# Minibinder variants against UDP-2,3-diacylglucosamine hydrolase

The target is UDP-2,3-diacylglucosamine hydrolase from Oceanospirillales.

Target sequence: MAIYFISDLHLEPAQKAITDGFLSFLDSLKGAEELYILGDFFEVWIGDDYSNEYIELINQALQQCSARGTKIYFMHGNRDFLVGQAWCDNAHCELLDESKLITLGDESILLIHGDSLCTDDVEYMKARVMLRNPQWQEQLLAKSIPERIEFAKQVRNESKESQKGKSYEIMDVNQEAVDKALSEANCATLIHGHTHRPNIHHWEFEGEARTRYVLGDWGDKGWFIKWQAGEDLKLESFDL

Starting binder sequence: MTKDERNVLAMKQLFKEVFESDLSDREKLSLVKFFILFMKVSPFYTPEELKEFNEFIERGKEIEKKL

Co-folded model of the target and the binder:
């Protein structure tokens, strides 16, 4: 039985090719045991009390995938951190914490969205403190839907402006933060997204071989990681 | 301390950390703009409390003029 990992689809109505590719991807998961969505699944989320025809299309696809026997897990990213329990229940997903340790065969694998590891991007890390503050989120969710939509637009605009002039190195994960996360979890393998730089990284830390799998964002390609018993993790892509 | 008082103190600390940091003027301005957006969400910032933040806002405006 296969286990799949995706992230950073940034689903929104204007991205028809990505949406269609996701629907096809779910249909292709026939017989999959588990699917992990490691954040930034939606380009924006303004609360579980908001829905529209696009969100219902996505909900129905996830529900059908679940009905075929696939257990679906959802982790927050930096775009969809307001996704809550009510949506997850409706979409037949289990909501995960900011990190998750799983076992594949006899190996432990650490799952993170990846933004928490970008500690060189001090500007983003300071903004993240407020974005992940539960009391602030509660107040945002108490605003009207139009107010939340306007706020989301303003934050998106400021985020785009703040990224101008930043190097990929600053916005990538910090290696010391990666090694700290793996050491604290007592494991040697990390799967994450967020950086939009799909790759498999191998290194040695204090005599231990370590591996980091990075999911790509969906755009020209769809990206996923697949695992099957007796095989290594595989980072794969397909054209959208 | 109430939730509102903790939030006011946390925001003051965030502004202070930004202006005491070695971040570039562009990065400082970006964070000030983000913090102002977050403050607009919170109805517990009274006009008096917003006045207390005015010094930080004016420093952000001075940075913006330089850029």
């Amino acid at each position: 039985m296969a286990i799949y990992f995706i992230s950073d689809l940034h689903l929104e109505p204007a991205q028809k090719a990505i949406t269609d590719g996701f629907l096809s991807f779910l249909d292709s998961l026939k017989g999959a045991e588990e699917l992990y969505i490691l954040g930034d699944f939606f380009e924006v989320w303004i609360g579980d009390d908001y829905s529209n025809e696009y969100i219902e299309l996505i909900n129905q696809a996830l529900q059908q995938c679940s009905a075929r026997g696939t257990k679906i897990y959802f982790m927050h990213g930096n775009r969809d951190f307001l996704v809550g329990q009510a949506w997850c229940d409706n979409a037949h997903c289990e909501l995960l914490d900011e990190s998750k340790l799983i076992t594949l065969g006899d190996e432990s694998i650490l799952l993170i969205h990846g933004d928490s590891l970008c500690t060189d991007d001090v500007e983003y890390m300071k903004a993240r403190v407020m974005l992940r503050n539960p009391q602030w989120q509660e107040q945002l969710l108490a605003k009207s839907i139009p107010e939340r939509i306007e706020f989301a637009k303003q934050v998106r605009n400021e985020s785009k402006e703040s990224q101008k002039g930043k190097s990929y190195e600053i916005m990538d994960v910090n290696q010391e933060a990666v090694d700290k996360a793996l050491s604290e979890a007592n494991c040697a393998t990390l799967i994450h997204g967020h950086t939009h730089r799909p790759n498999i990284h191998h290194w040695e830390f204090e005599g231990e071989a370590r591996t980091r799998y990075v999911l790509g964002d969906w755009g020209d390609k769809g990206w996923f990681i697949k695992w099957q018993a007796g095989e290594d993790l595989k980072l794969e892509s397909f054209d959208l | 301390m109430t939730k509102d008082e903790r939030n006011v103190l946390a925001m003051k600390q965030l502004f202070k950390e930004v202006f005491e940091s070695d971040l570039s003027d562009r990065e400082k301005l970006s964070l000030v703009k983000f913090f102002i957006l977050f403050m607009k969400v919170s109805p517990f910032y009274t006009p008096e409390e917003l006045k207390e933040f005015n010094e930080f806002i004016e420093r952000g405006k001075e940075i913006e003029k330089k850029l």

Every structure and binding effect described here is computed, and none is measured.

## K33H

Does the K33H variant gain or lose affinity compared with the starting design? Neither; predicted affinity is about the same.

In the binder's second helix, Lys33 rests against target Glu158. Histidine keeps that contact and adds a hydrogen bond, while neighboring binder Phe34 shifts from target Glu158 and Ser159 toward Ala127, Met130 and Leu131. Binder Phe38 also loses target Phe151, so the gains and losses may cancel. The starting design remains the baseline.

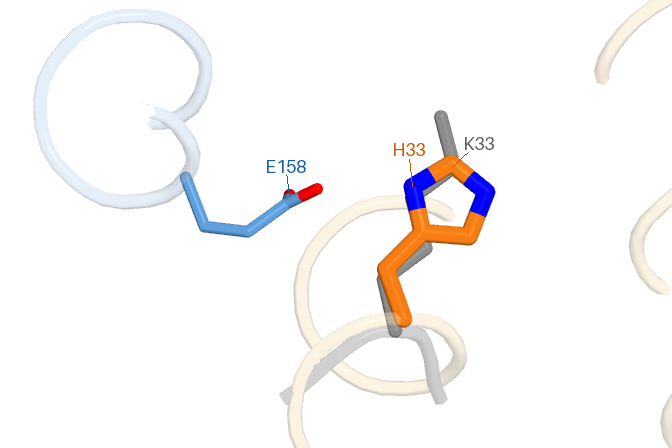
K33H beside target Glu158, with the old side chain in gray, the new one in orange and the target in blue. In every panel, a dashed line is a polar contact in that particular model; the discussion ignores those that don't recur across predictions.

## F34M

Does F34M make a better, worse or equivalent binder? A far better one, by prediction.

Binder Phe34 lies against target Val155, Glu158 and Ser159, and methionine keeps the first two. New contacts appear along the binder's first helix: Lys3 meets target Glu138, Asp4 hydrogen-bonds to target Gln139, and Asn7 meets target Trp136. A flexible side chain in place of a rigid ring may let the whole binder settle more closely. F34M joins the baseline.

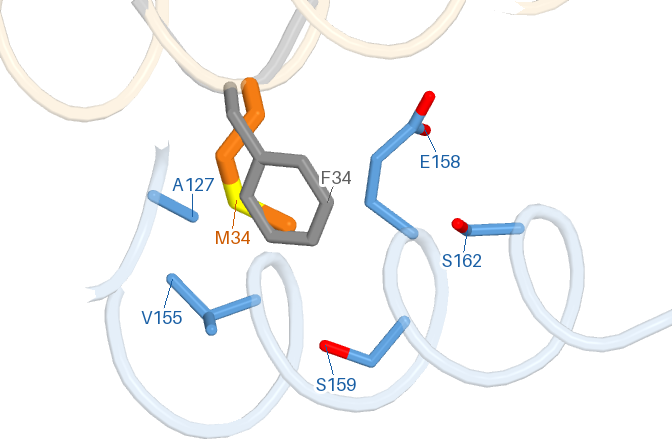
F34M with target residues including Val155, Glu158 and Ser159.

## V41S

Would V41S be expected to raise or lower binding relative to the baseline? Lower it, most likely, and by a wide margin.

Binder Val41, at the end of the second helix, nestles among target Trp136, Gln139, Leu140 and Phe151, and its backbone hydrogen-bonds to target Lys143. With serine, the binder cannot be placed reliably on the target. A small hydroxyl side chain is probably a poor match for this largely hydrophobic pocket. Val41 stays.

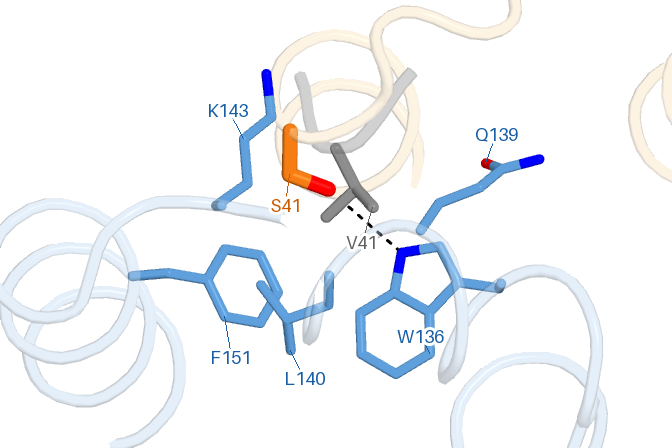
V41S among target Trp136, Gln139, Leu140, Lys143 and Phe151.

## E17D

Is binding lower or higher after E17D? It is predicted to be lower.

Glu17, in the binder's first helix, forms a salt bridge with target Lys126. Aspartate has the same charge but is one methylene shorter and hardly reaches the lysine. Binder Leu23 picks up a contact with that lysine, apparently too little to compensate. The baseline keeps Glu17.

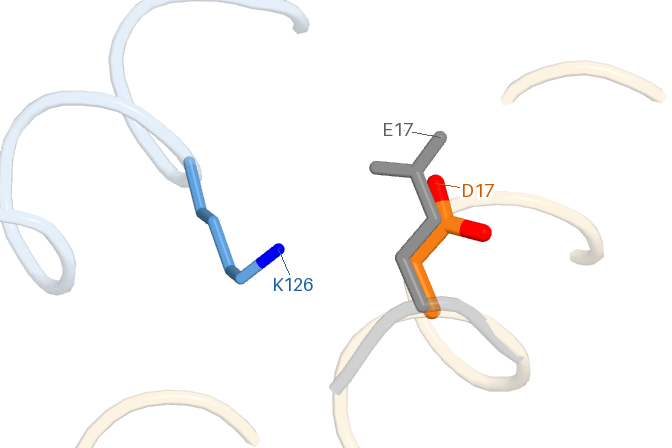
E17D next to target Lys126.

## M11L+M34R

Does the M11L+M34R variant gain or lose affinity? It loses predicted affinity.

At binder position 11, in the first helix, leucine touches target Met130 just as methionine does. Binder Arg34 gives up target Val155 and Glu158 for a contact with Ala127 and a hydrogen bond to Ser162, while binder Leu37 gains target Glu158. Losing nonpolar packing at position 34 is a plausible cause, but neither mutation is tested alone. Both are dropped.

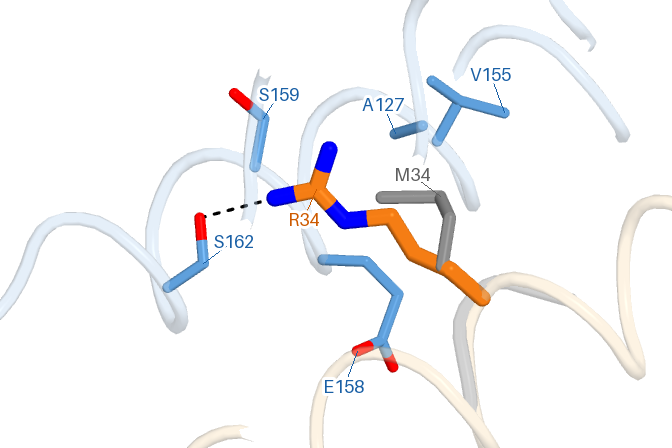
M34R with target residues including Ala127, Val155, Glu158 and Ser162.

## F35H+F38Y

Is F35H+F38Y better than the baseline, worse or equivalent? It is computed to be far worse.

Both positions lie in the binder's second helix. Phe35 only grazes target Lys126 and Ala127, whereas Phe38 sits among target Ala127, Met130, Leu131, Trp136 and Phe151. The variant yields no trustworthy bound structure. Burying a tyrosine hydroxyl in that nonpolar patch could be costly, though the histidine may contribute too. Both phenylalanines stay.

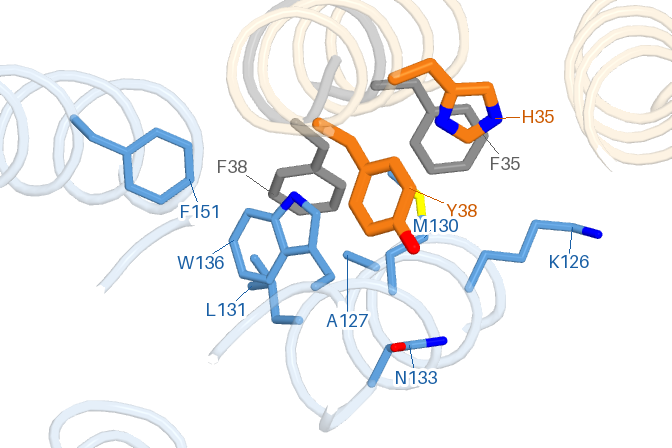
F35H+F38Y with target residues including Lys126, Ala127, Met130, Leu131, Trp136 and Phe151.

## L31A

Should L31A raise or lower binding? Neither; binding is expected to stay about level.

Leu31, in the binder's second helix, leans on target Glu123 and Lys126. Alanine loses that packing but makes a backbone hydrogen bond to Glu123. Binder Phe35 now meets target Lys126 and binder Leu37 meets target Glu158, which may offset the smaller side chain. The baseline retains Leu31.

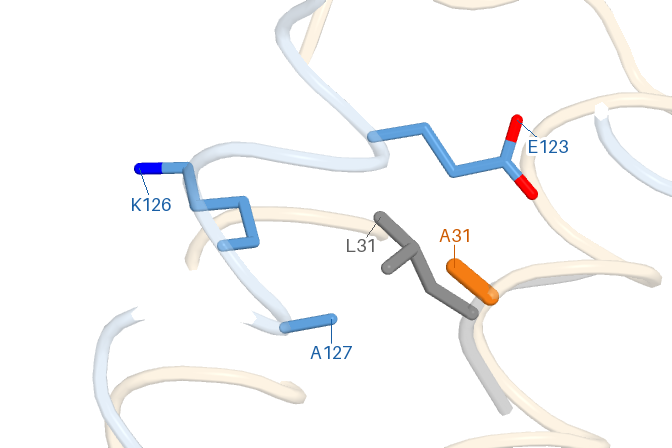
L31A near target Glu123, Lys126 and Ala127.

## R6E+L37F

Is binding lower or higher after R6E+L37F? Much lower, according to the prediction.

Arg6, in the binder's first helix, contacts target Gln135, and Leu37, in its second, lies against target Gln154 and Val155. No dependable arrangement of the complex emerges for the variant. The bulkier ring may crowd the target helix, but this result cannot separate that effect from the charge reversal. Neither mutation is kept.

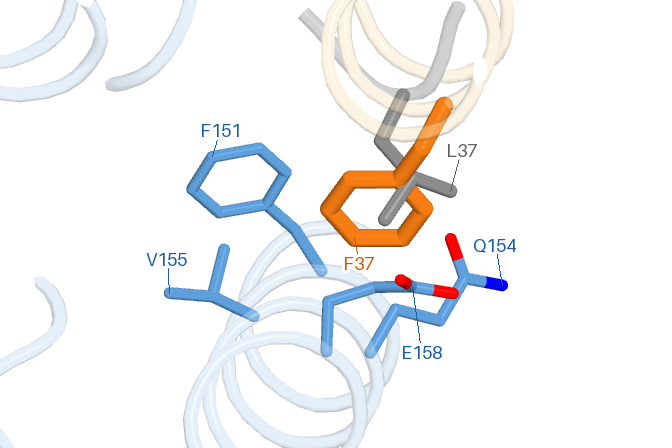
L37F beside target Phe151, Gln154, Val155 and Glu158.

## S42I

Does the S42I variant gain or lose affinity against the baseline? It gains predicted affinity.

Ser42, in the loop after the binder's second helix, hydrogen-bonds to target Gln139. Isoleucine gives up that bond and only brushes target Trp136, so the contacts do not explain the improvement. S42I is carried forward.

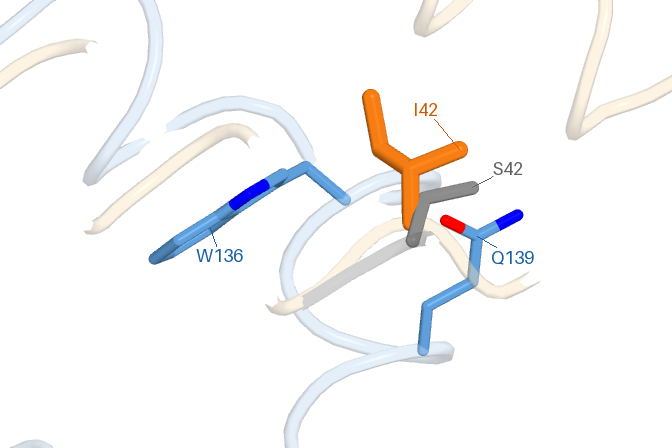
S42I near target Trp136 and Gln139.

## A10T

Does A10T give a better, worse or equivalent binder? An equivalent one, as modelled.

Ala10, in the binder's first helix, is only just within reach of target Met130 and Asn133. The larger threonine packs against Met130, but that appears to add little by itself. The baseline is unchanged.

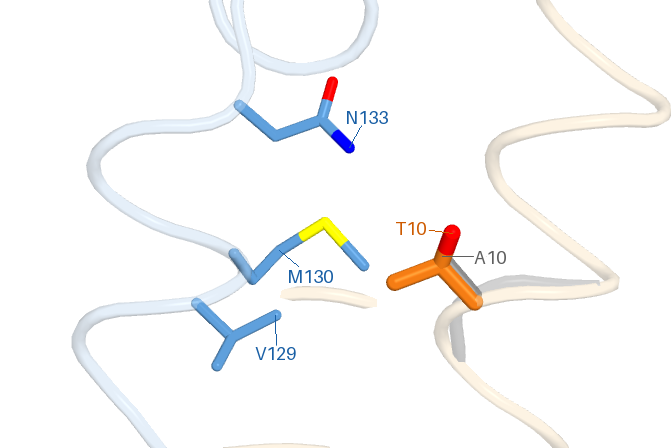
A10T with target Val129, Met130 and Asn133.

## D4N+A10T

Would D4N+A10T be expected to raise or lower binding? Raise it, most likely.

Binder Thr10 again rests on target Met130. Near the start of the same binder helix, Asn4 hydrogen-bonds to target Gln139 as aspartate does. Since A10T alone makes little difference, the gain seems to need D4N, alone or in combination. Removing a negative charge in the vicinity of target Glu138 might help, though the contacts do not establish this. Both mutations enter the baseline.

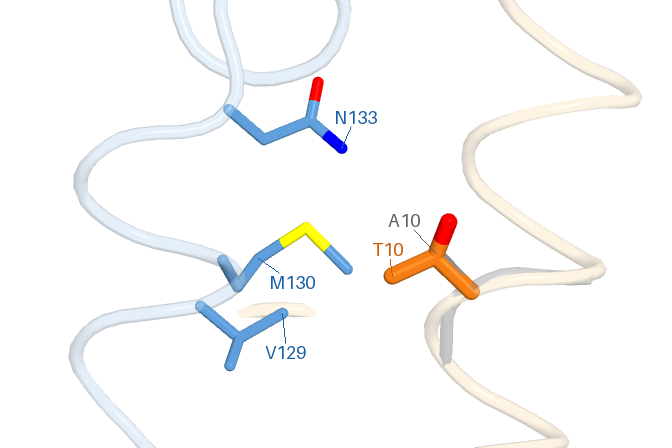
A10T, from the D4N+A10T variant, with target Val129, Met130 and Asn133.

## E27V

Is binding lower or higher after E27V? Neither; the computed binding is essentially the same.

Glu27, in the binder's second helix, touches target Glu123, bringing like charges close together. Valine keeps the contact without the charge. The repulsion may be mild to begin with, perhaps because water screens it. E27V is not adopted.

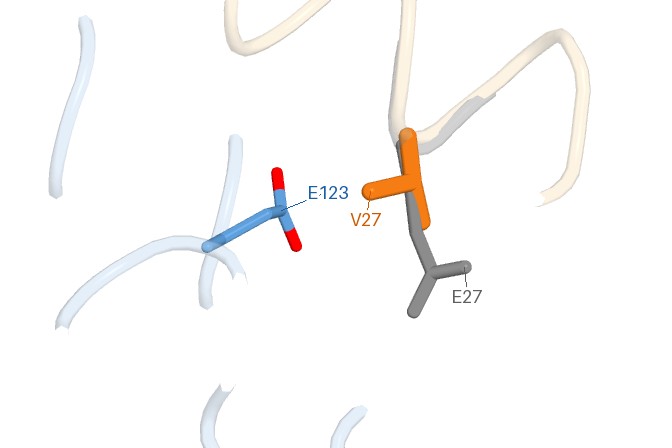
E27V beside target Glu123.

## R6E+F38L

Does the R6E+F38L variant gain or lose affinity? Neither; modelled affinity is conserved.

In this baseline, binder Arg6 scarcely reaches target Gln135, whereas glutamate packs against it and forms a hydrogen bond. Binder Leu38 loses target Ala127 but keeps Met130, Leu131, Trp136 and Phe151, and binder Phe35 gains target Lys126. Tolerance of R6E here points to L37F as the likelier problem in R6E+L37F, although the baselines differ. Neither R6E nor F38L is carried forward.

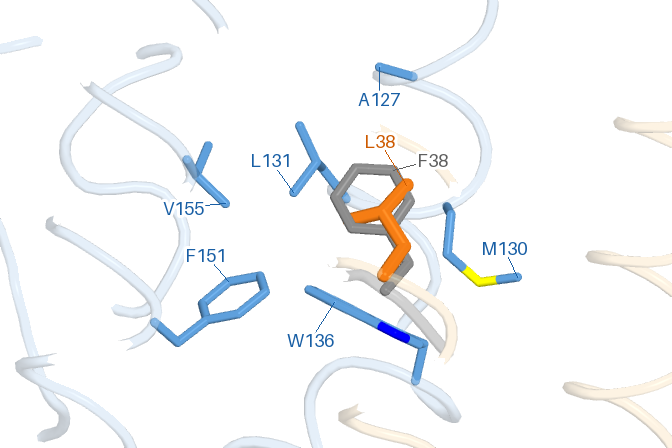
F38L, from the R6E+F38L variant, with target residues including Met130, Leu131, Trp136 and Phe151.

## T10I

Is the T10I variant better, worse or equivalent? It is predicted to be equivalent.

Threonine and isoleucine at binder position 10 both lie against target Met130. Binder Asn7 gains a hydrogen bond to target Asn133, but neither that bond nor the added hydrophobicity brings a clear benefit. Thr10 stays.

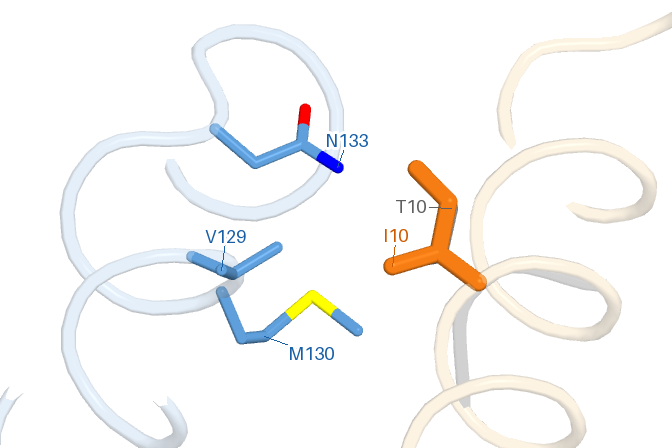
T10I near target Val129, Met130 and Asn133.

## F38L

Should F38L alone raise or lower binding? Neither; it is expected to leave binding much as it is.

Binder Leu38 again loses target Ala127 while holding the rest of the hydrophobic patch and the backbone hydrogen bond to target Trp136. Binder Phe35 again picks up target Lys126. This suggests that nonpolar bulk is enough here, without an aromatic ring. The baseline keeps Phe38.

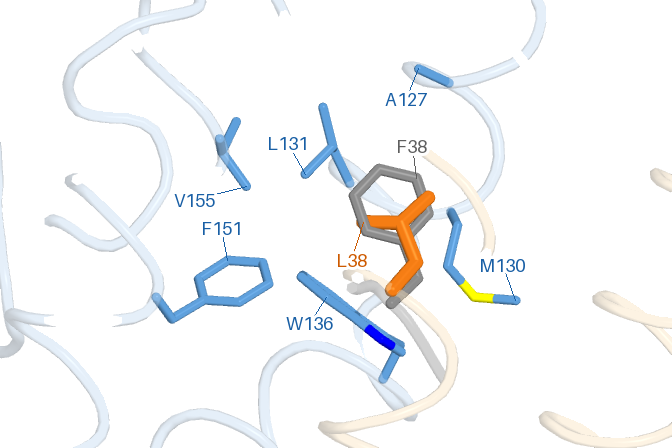
F38L among target Ala127, Met130, Leu131, Trp136, Phe151 and Val155.

## D4N+A10T+F34M+S42I

The best design overall carries these four mutations and is predicted to bind far better than the starting design, with a confidently modelled interface.

Final binder sequence: MTKNERNVLTMKQLFKEVFESDLSDREKLSLVKMFILFMKVIPFYTPEELKEFNEFIERGKEIEKKL

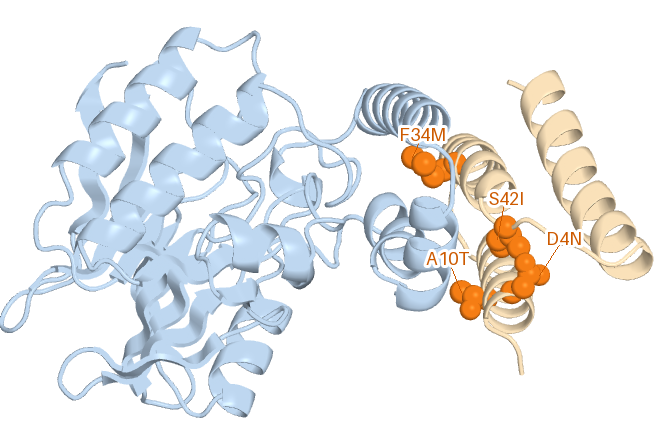
The whole final complex, with the target in pale blue, the binder in pale orange and the side chains that differ from the start as orange spheres.

## What this target wants from a binder

The predictions favor a nonpolar face on the binder's second helix. Phe38 and Val41 cover the target patch formed by Met130, Leu131, Trp136, Leu140 and Phe151, and leucine serves about as well at position 38. Binder Met34 and Leu37 lie along target Gln154, Val155 and Glu158, with flexible methionine strongly preferred to phenylalanine at 34. In the following binder loop, isoleucine is favored over serine at 42, for unclear reasons.

On the binder's first helix, Thr10, Met11 and Leu14 gather around target Met130. The predictions also favor a glutamate at 17, long enough to reach target Lys126, and, at least alongside Thr10, a neutral asparagine at 4 to hydrogen-bond with target Gln139.

The binder mutations to avoid, by prediction, are V41S, E17D and the pairs M11L+M34R, F35H+F38Y and R6E+L37F. Together they suggest preserving the salt bridge and keeping polar groups and extra bulk off the hydrophobic face. The single substitutions tried at binder positions 10, 27, 31 and 33 change little, so an added contact or a removed repulsion does not by itself promise better predicted binding.